# Side-chain replacements in a nanobody against a ribbon-helix-helix antitoxin

The target is a ribbon-helix-helix domain protein from Eubacteriales, the antitoxin component of a toxin-antitoxin system.

Target sequence: MVKDAYDMFFKNISMQFHDDSLVNALVEDAEELAKYGEKRVALENFLENVLANEVTISKEAVTLAEKAFSDAPNDYDIEIINELKKTDVT

Starting nanobody (VHH), numbered sequentially along the chain: QVQLVESGGGLVQAGGSLRLSCAASGRTFTVNRYGWFRQAPGKEREFVAVVSVVFGRTDYAHSVKGRFTISRDNAKNTVYLQMNSLKPEDTAVYYCAVGAFRYDPYEFDYWGQGTQVTVSS

In silico complex, binder last:
Amino acid sequence: MVKDAYDMFFKNISMQFHDDSLVNALVEDAEELAKYGEKRVALENFLENVLANEVTISKEAVTLAEKAFSDAPNDYDIEIINELKKTDVT
Amino acid sequence: QVQLVESGGGLVQAGGSLRLSCAASGRTFTVNRYGWFRQAPGKEREFVAVVSVVFGRTDYAHSVKGRFTISRDNAKNTVYLQMNSLKPEDTAVYYCAVGAFRYDPYEFDYWGQGTQVTVSS
């Protein structure tokens, strides 16, 4: 996983959703998963929950997430990114 | 952090139908998939069905394909298992499960207490 893109992604989320209690809870869950070096799992979980709860993240955040996954191709992560790109088109 | 309560089990004759329900509560915004498993006496717990929250994709055990249907009501945080054409070999305790973490798509994090389904010949 591209670590710099991962860090920039969550910085972007933190700035956009500073006072959002649902997103903050999702970030806390991701931080717990990443604590043991499972950053790919943490990002996957976060993005799944974003989609499931219909949270709209910025186009920049979607690009950062895509870059974070780019070092190891995974069909599931590609599907997540493609779905996020659809919800950004408004 | 997620509590699950199954209902709808009971005694039914072979060829009959039952609909199981599973109500989720707690941190349900973290749930990304719902599943049904079953365990017959003296056997290991086996996968029955799964549905994803985001993509709505389903998968079934071969033994139940075409007879069982998993579905979900997102507004109620409830998942269902419609069981048709029931056979005596479907007799088991049925468990609802949810996944909140993506380590393994068939690994589930929270489980209900189970509901008994008995199919008589």

All structures and binding outcomes described here are computed predictions, not measurements.

## Trial 1: R27Y and N32R

The starting design is the first reference. It has no reliable placement on the target, so its CDR1 residues R27 and N32 have no assignable contacts. R27Y with N32R is predicted to weaken binding. The variant is also unplaced, leaving the cause unclear.

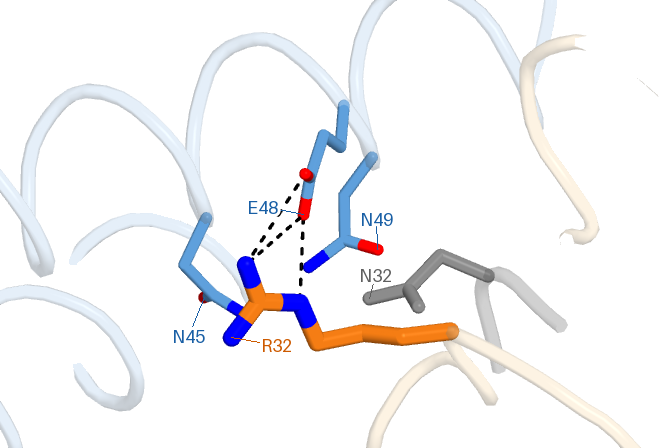
N32R beside target N45, E48 and N49, with the old side chain gray, the new one orange and target residues blue. Only one of the repeated predictions is pictured each time, with dashes for its possible hydrogen bonds; the description keeps to bonds found in a majority of the models.

## Trial 2: R27V and R102K

R27V and R102K replace arginines in CDR1 and CDR3, neither with a known partner. Predicted binding weakens, and no dependable pose emerges to explain why.

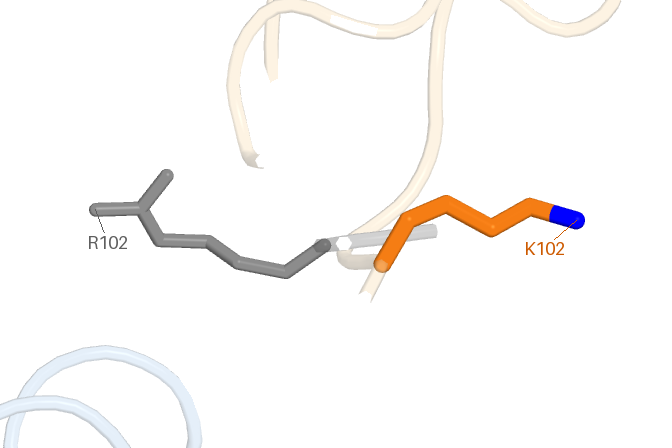
R102K, with the old binder overlaid on the new pose and no target residue near enough to draw.

## Trial 3: V31S and V53I

V31S makes a CDR1 valine polar and V53I enlarges a CDR2 valine, both without defined contacts. The pair is predicted to weaken binding. The binder's placement stays uncertain.

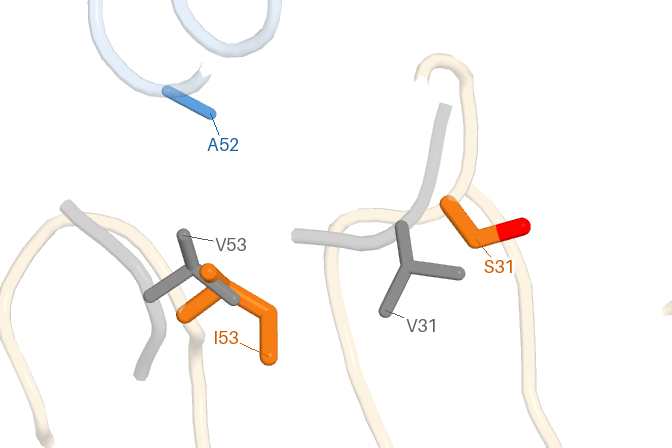
V53I and V31S, shown with target A52.

## Trial 4: F29T and Y103D

F29T and Y103D exchange two aromatic residues of unknown role for small polar ones. Binding is expected to weaken, again without a pose that can be interpreted. The starting design remains the reference.

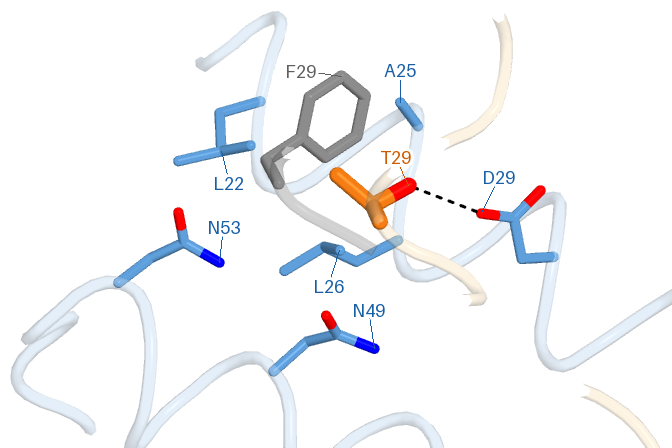
F29T among target L22, A25, L26, D29, N49 and N53.

## Trial 5: N32L and A100L

N32L and A100L put leucine into CDR1 and CDR3, where the old residues have no established contacts. Together they are predicted to strengthen binding greatly, and the variant becomes the reference.

The binder now settles on the target's helices. Its L32 lies against target E48 and N49, while L100 makes a backbone hydrogen bond with target N45. Leucine may suit this polar patch by covering the carbon portions of its side chains, although neither replacement is tested alone.

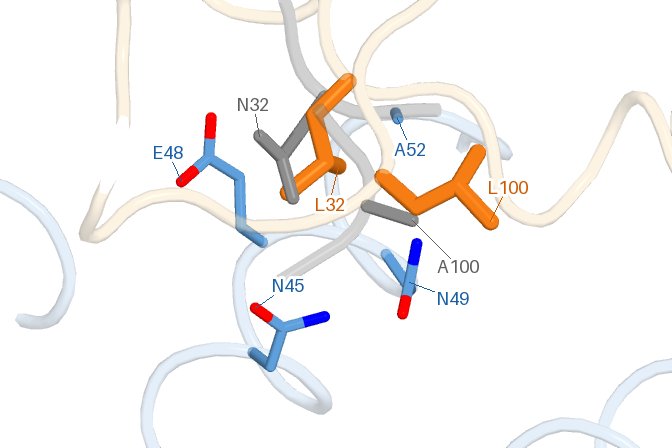
N32L and A100L with target N45, E48, N49 and A52.

## Trial 6: L32N and F101Y

L32N reverts the leucine resting on target E48 and N49, and F101Y adds a hydroxyl to the ring contacting target L33. The prediction is weaker binding.

N32 only grazes E48, and Y101 meets target N45 in place of L33. Binder V54 also loses target A52, and binder R102 loses its packing and salt bridge with target E44. Asparagine probably covers the patch less well than leucine, but the tyrosine may share the cost.

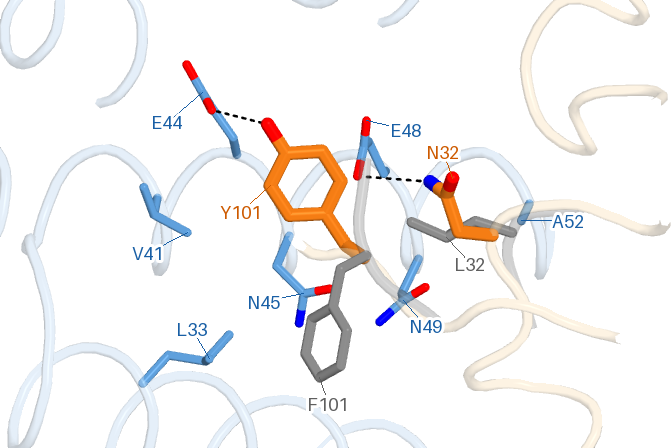
F101Y and L32N with target L33, E44, N45, E48, N49 and A52.

## Trial 7: R27S and L32H

R27S removes an arginine that pairs with target D29, while L32H alters the contact with target E48 and N49. These replacements are predicted to weaken binding sharply. The binder can no longer be placed reliably, perhaps because it gives up a salt bridge and a nonpolar contact together.

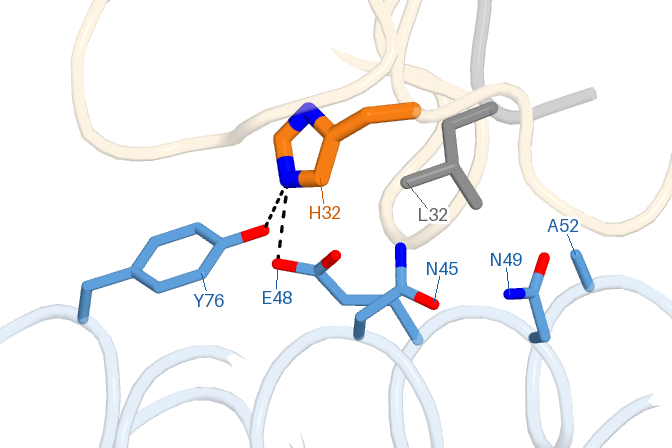
L32H near target N45, E48, N49, A52 and Y76.

## Trial 8: L32H and V53R

L32H, facing target E48 and N49, now accompanies V53R, at a valine that touches target A52. A large weakening of binding is predicted.

H32 hydrogen-bonds to E48, and R53 to N49. However, binder F29 loses its backbone hydrogen bond with target N53, and binder R102 loses one with target N45 along with its packing on target E44. The new polar bonds apparently fail to compensate for the disturbed fit.

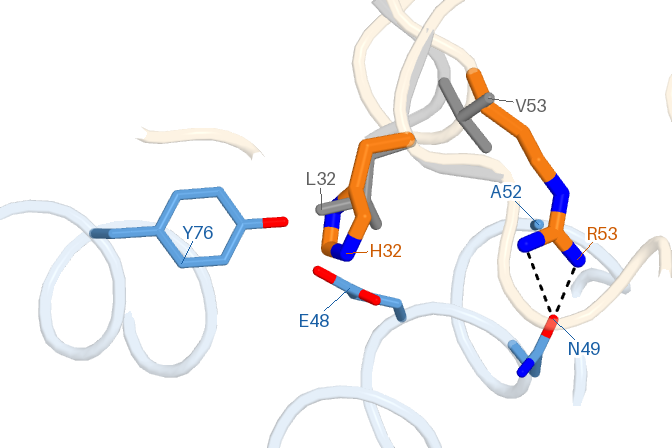
L32H and V53R with target E48, N49, A52 and Y76, the old binder overlaid on the new pose.

## Trial 9: V54F and F55M

In CDR2, V54F enlarges a valine nestled against target E48, L51 and A52, and F55M replaces a ring lying on target E79, I80 and E83. Predicted binding becomes far weaker. No trustworthy pose remains, so crowding at position 54 and loss of a flat packing surface at 55 are only possible explanations.

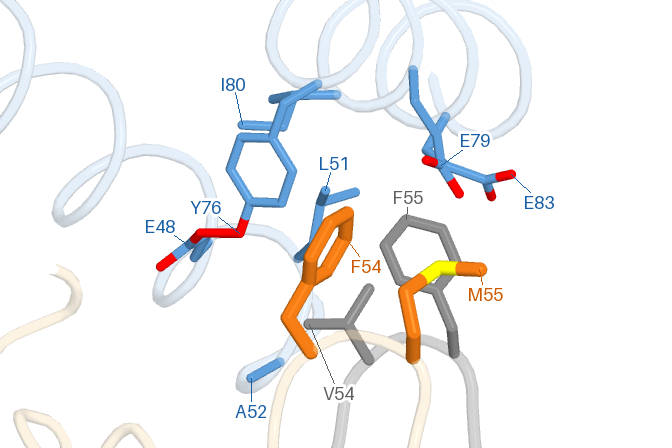
V54F and F55M with target E48, L51, A52, E79, I80 and E83.

## Trial 10: R102D and Y103R

R102D reverses the charge of a residue that packs against target E44 and Y76, with a salt bridge to E44 and a backbone hydrogen bond to target N45. Y103R replaces a tyrosine touching target V41. The pair is predicted to strengthen binding and is carried into the reference.

R103 takes over the E44 salt bridge and engages Y76 through packing and a backbone hydrogen bond. Binder F101 gains contact with N45, while binder F55 loses target I80. D102 sits near the like charge of target E48, so the gain plausibly reflects a better-placed arginine outweighing that repulsion, though the two effects are not separated.

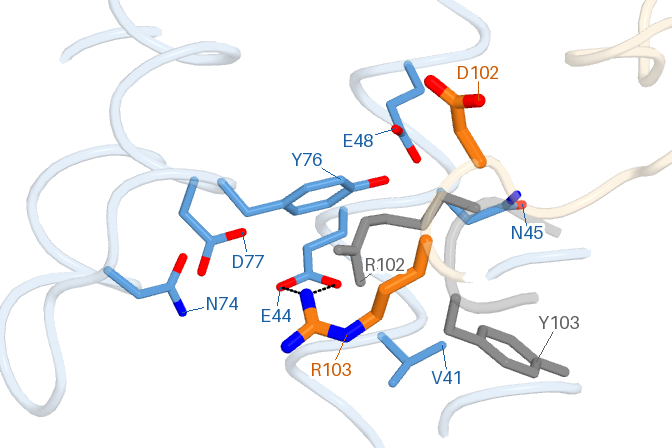
R102D and Y103R with target V41, E44, N45, E48 and Y76.

## Trial 11: F29Y and F101Y

F29Y and F101Y each add a hydroxyl. F29 rests on target L22, A25 and L26 and has a backbone hydrogen bond with target N53, while F101 contacts target L33 and N45. Binding is predicted to weaken markedly.

Both tyrosines retain these contacts, and binder R103 trades its backbone bond with target Y76 for packing on target E44. The contacts do not explain so large a loss, though burying hydroxyls near leucines could be costly.

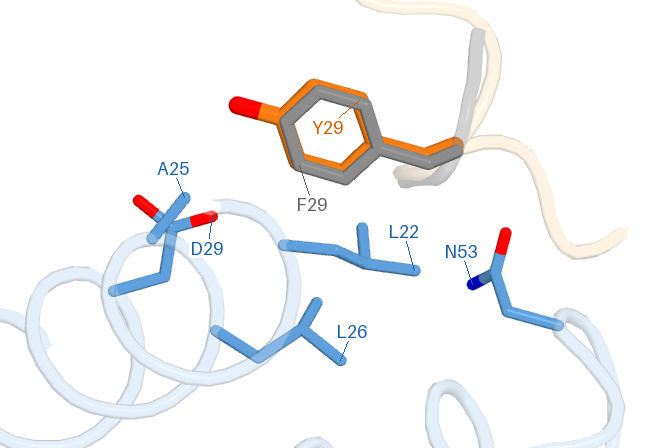
F29Y beside target L22, A25, L26, D29 and N53.

## Trial 12: V31I and V54I

V31I lengthens a valine that just brushes target N49, and V54I lengthens the one against target E48, L51 and A52. Predicted binding strengthens, and both replacements join the reference.

I31 has no persistent target contact, while I54 keeps the valine's partners. Binder F55 regains target I80, binder D102 adds packing and a backbone hydrogen bond with target E48, and binder R103 loses its backbone bond with target Y76. Fuller packing by I54 is a reasonable inference, but an indirect contribution from I31 cannot be excluded.

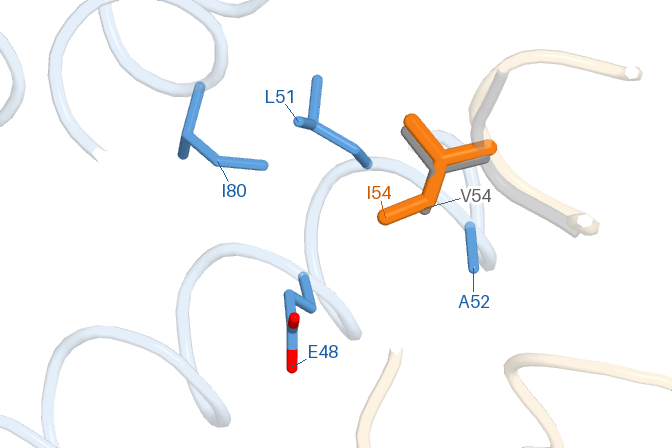
V54I with target E48, L51, A52 and I80.

## Trial 13: F29S and R57Y

F29S removes the ring on target A25 and L26, and R57Y removes the charge paired with target E79. The variant is expected to bind far more weakly. Its placement becomes uncertain, possibly because CDR1 loses a hydrophobic anchor as CDR2 loses a salt bridge.

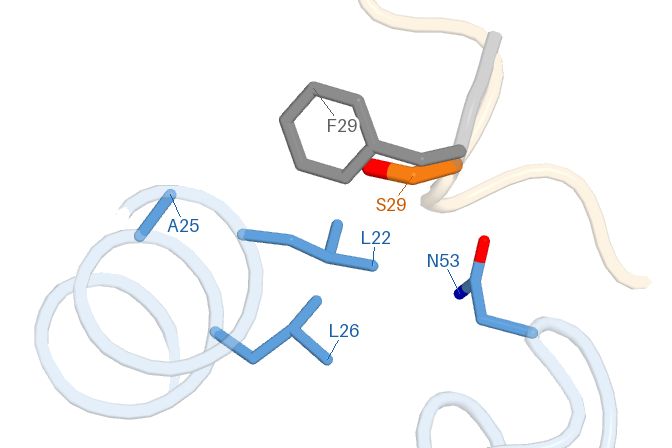
F29S beside target L22, A25, L26 and N53.

## Trial 14: F29I and I54A

F29I substitutes a branched chain for the ring on target A25 and L26, and I54A shortens the residue against target E48, L51 and A52. This combination is predicted to weaken binding severely. No pose is reliable even though both positions stay nonpolar, which suggests that size and shape also matter.

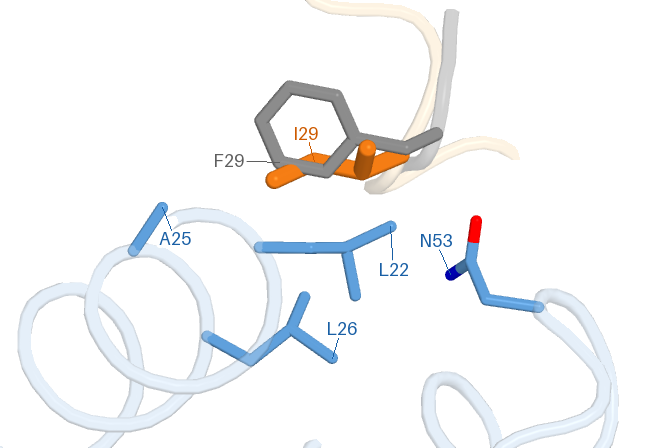
F29I beside target L22, A25, L26 and N53.

## Trial 15: F29G and F101Q

F29G deletes the side chain contacting target A25 and L26, and F101Q puts an amide where a ring meets target L33 and N45. Modelled binding is much weaker.

G29 preserves the backbone hydrogen bond with target N53 but none of the packing. Q101 only skims target L33, V41, N45 and E48, and binder I54 loses target A52. The backbone bond seems insufficient once both rings are gone.

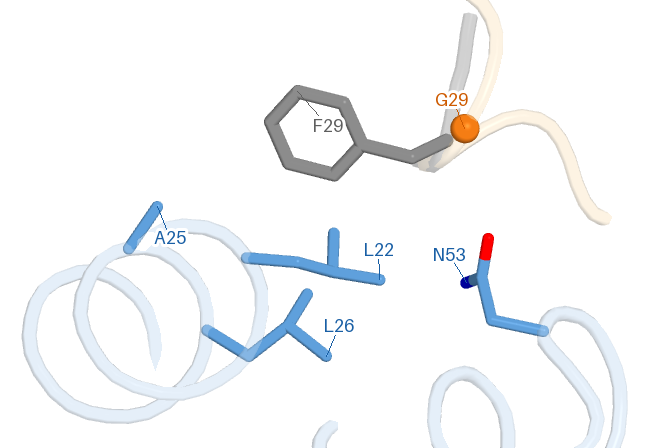
F29G beside target L22, A25, L26 and N53.

## Trial 16: F55H and L100Q

F55H changes the ring on target E79, I80 and E83, and L100Q changes a residue linked to target N45 by a backbone hydrogen bond. The replacements are predicted to weaken binding.

Q100 keeps that bond, but H55 retains only E83, and binder R57 loses its salt bridge with E79. Binder R103 regains its backbone bond with target Y76, moves away from target R40 and stops packing on target E44. The smaller, more polar histidine probably covers the surface around I80 less well.

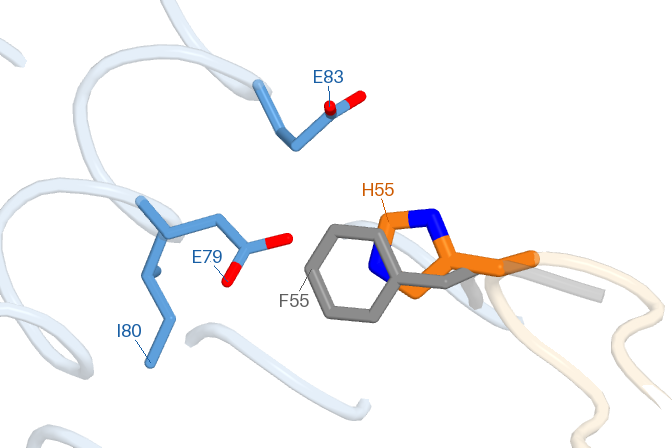
F55H with target E79, I80 and E83.

## Trial 17: R57G and L100R

R57G removes the partner of target E79, and L100R adds a charge at the residue backbone-bonded to target N45. Weaker binding is predicted.

G57 makes no lasting contact, and R100 keeps the backbone bond without gaining a salt bridge. Binder D102 stops packing on target E48, while binder R103 leaves target R40. An arginine appears useful where it pairs with an acid, and one added elsewhere need not make up for it.

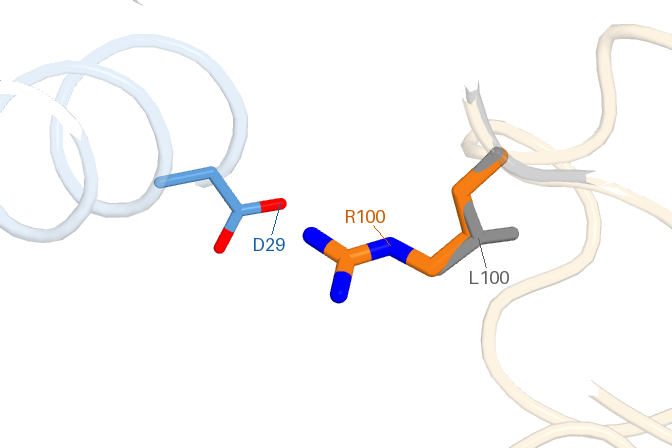
L100R, shown with target D29.

## Trial 18: I54Y and R103Y

I54Y enlarges the residue against target E48, L51 and A52. R103Y replaces an arginine that pairs with target E44, lies on target Y76 and has a backbone bond with E48. Predicted binding weakens greatly.

Y54 keeps L51 and A52 but leaves E48 for target E83, where it forms a hydrogen bond. Y103 touches only target V41. Binder D102 loses its backbone bond with E48 and gains bonding and packing with Y76, close to the like charge of E44. Binder V53 loses A52, and binder F101 loses target N45. The bulky ring and the missing salt bridge likely shift the interface together.

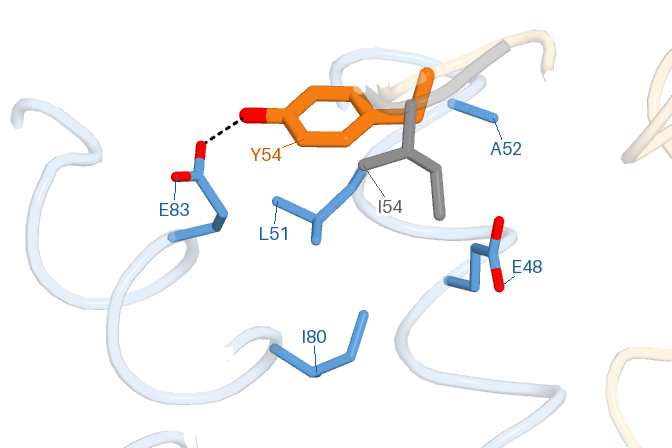
I54Y with target E48, L51, A52, I80 and E83.

## Trial 19: F29L and R103K

F29L keeps a hydrophobic residue at the contact with target A25 and L26, and R103K keeps a positive charge at the contact with target E44 and Y76. Binding is predicted to weaken steeply. No reliable pose is available to explain this, but the flat phenyl or guanidinium group may provide a fit that its substitute cannot.

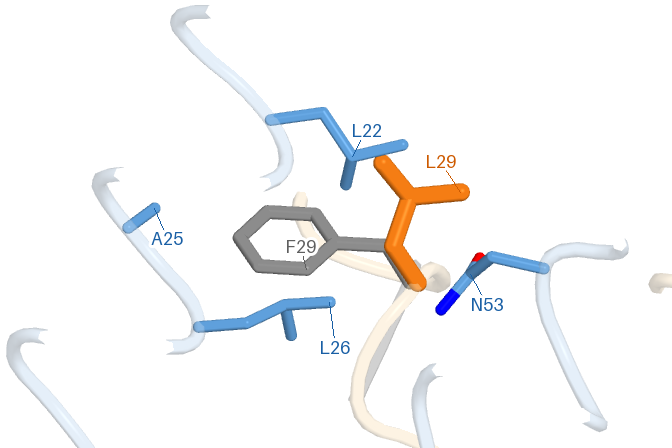
F29L beside target L22, A25, L26 and N53.

## The design with V31I, N32L, V54I, A100L, R102D and Y103R

The best design is the reference from trial 12, combining the replacements of trials 5, 10 and 12. It is predicted to bind far more strongly than the start, through a confidently modelled interface.

Final sequence: QVQLVESGGGLVQAGGSLRLSCAASGRTFTILRYGWFRQAPGKEREFVAVVSVIFGRTDYAHSVKGRFTISRDNAKNTVYLQMNSLKPEDTAVYYCAVGLFDRDPYEFDYWGQGTQVTVSS

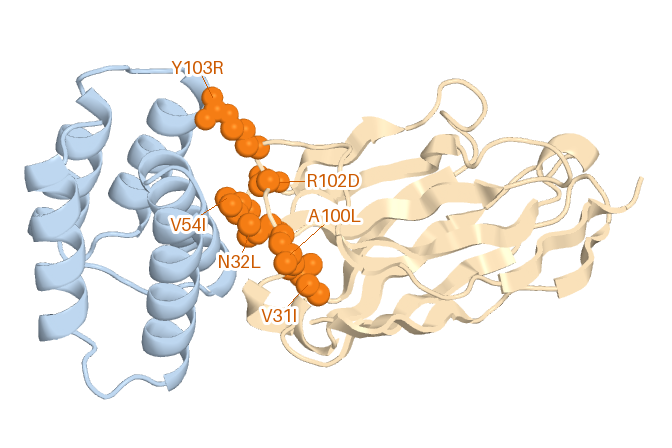
The final complex, with the target pale blue, the binder pale orange and side chains that differ from the start as orange spheres.

## What the predictions favor

Against this acidic, helical surface, the predictions favor closely fitted nonpolar side chains supported by specific salt bridges. Because replacements come in pairs, the preferences at individual positions are inferences.

Aliphatic binder residues suit the stretch from target E48 to A52: leucine at 32, valine at 53 and isoleucine at 54. Phenylalanine is favored at binder 29 for target A25 and L26, at 55 for the surface around target I80, and at 101 for target L33 and N45. Binder arginines at 27, 57 and 103 pair with target D29, E79 and E44, respectively. Binder L100 and D102 contribute backbone hydrogen bonds, and the aspartate is tolerated near target E48 when accompanied by R103.

The predictions disfavor polar residues at binder 32 and 53, aromatic rings or alanine at 54, and removal of a salt bridge without a substitute. New hydrogen bonds do not reliably repay lost packing. Even conservative pairs, such as F29Y with F101Y or F29L with R103K, are predicted to weaken binding greatly.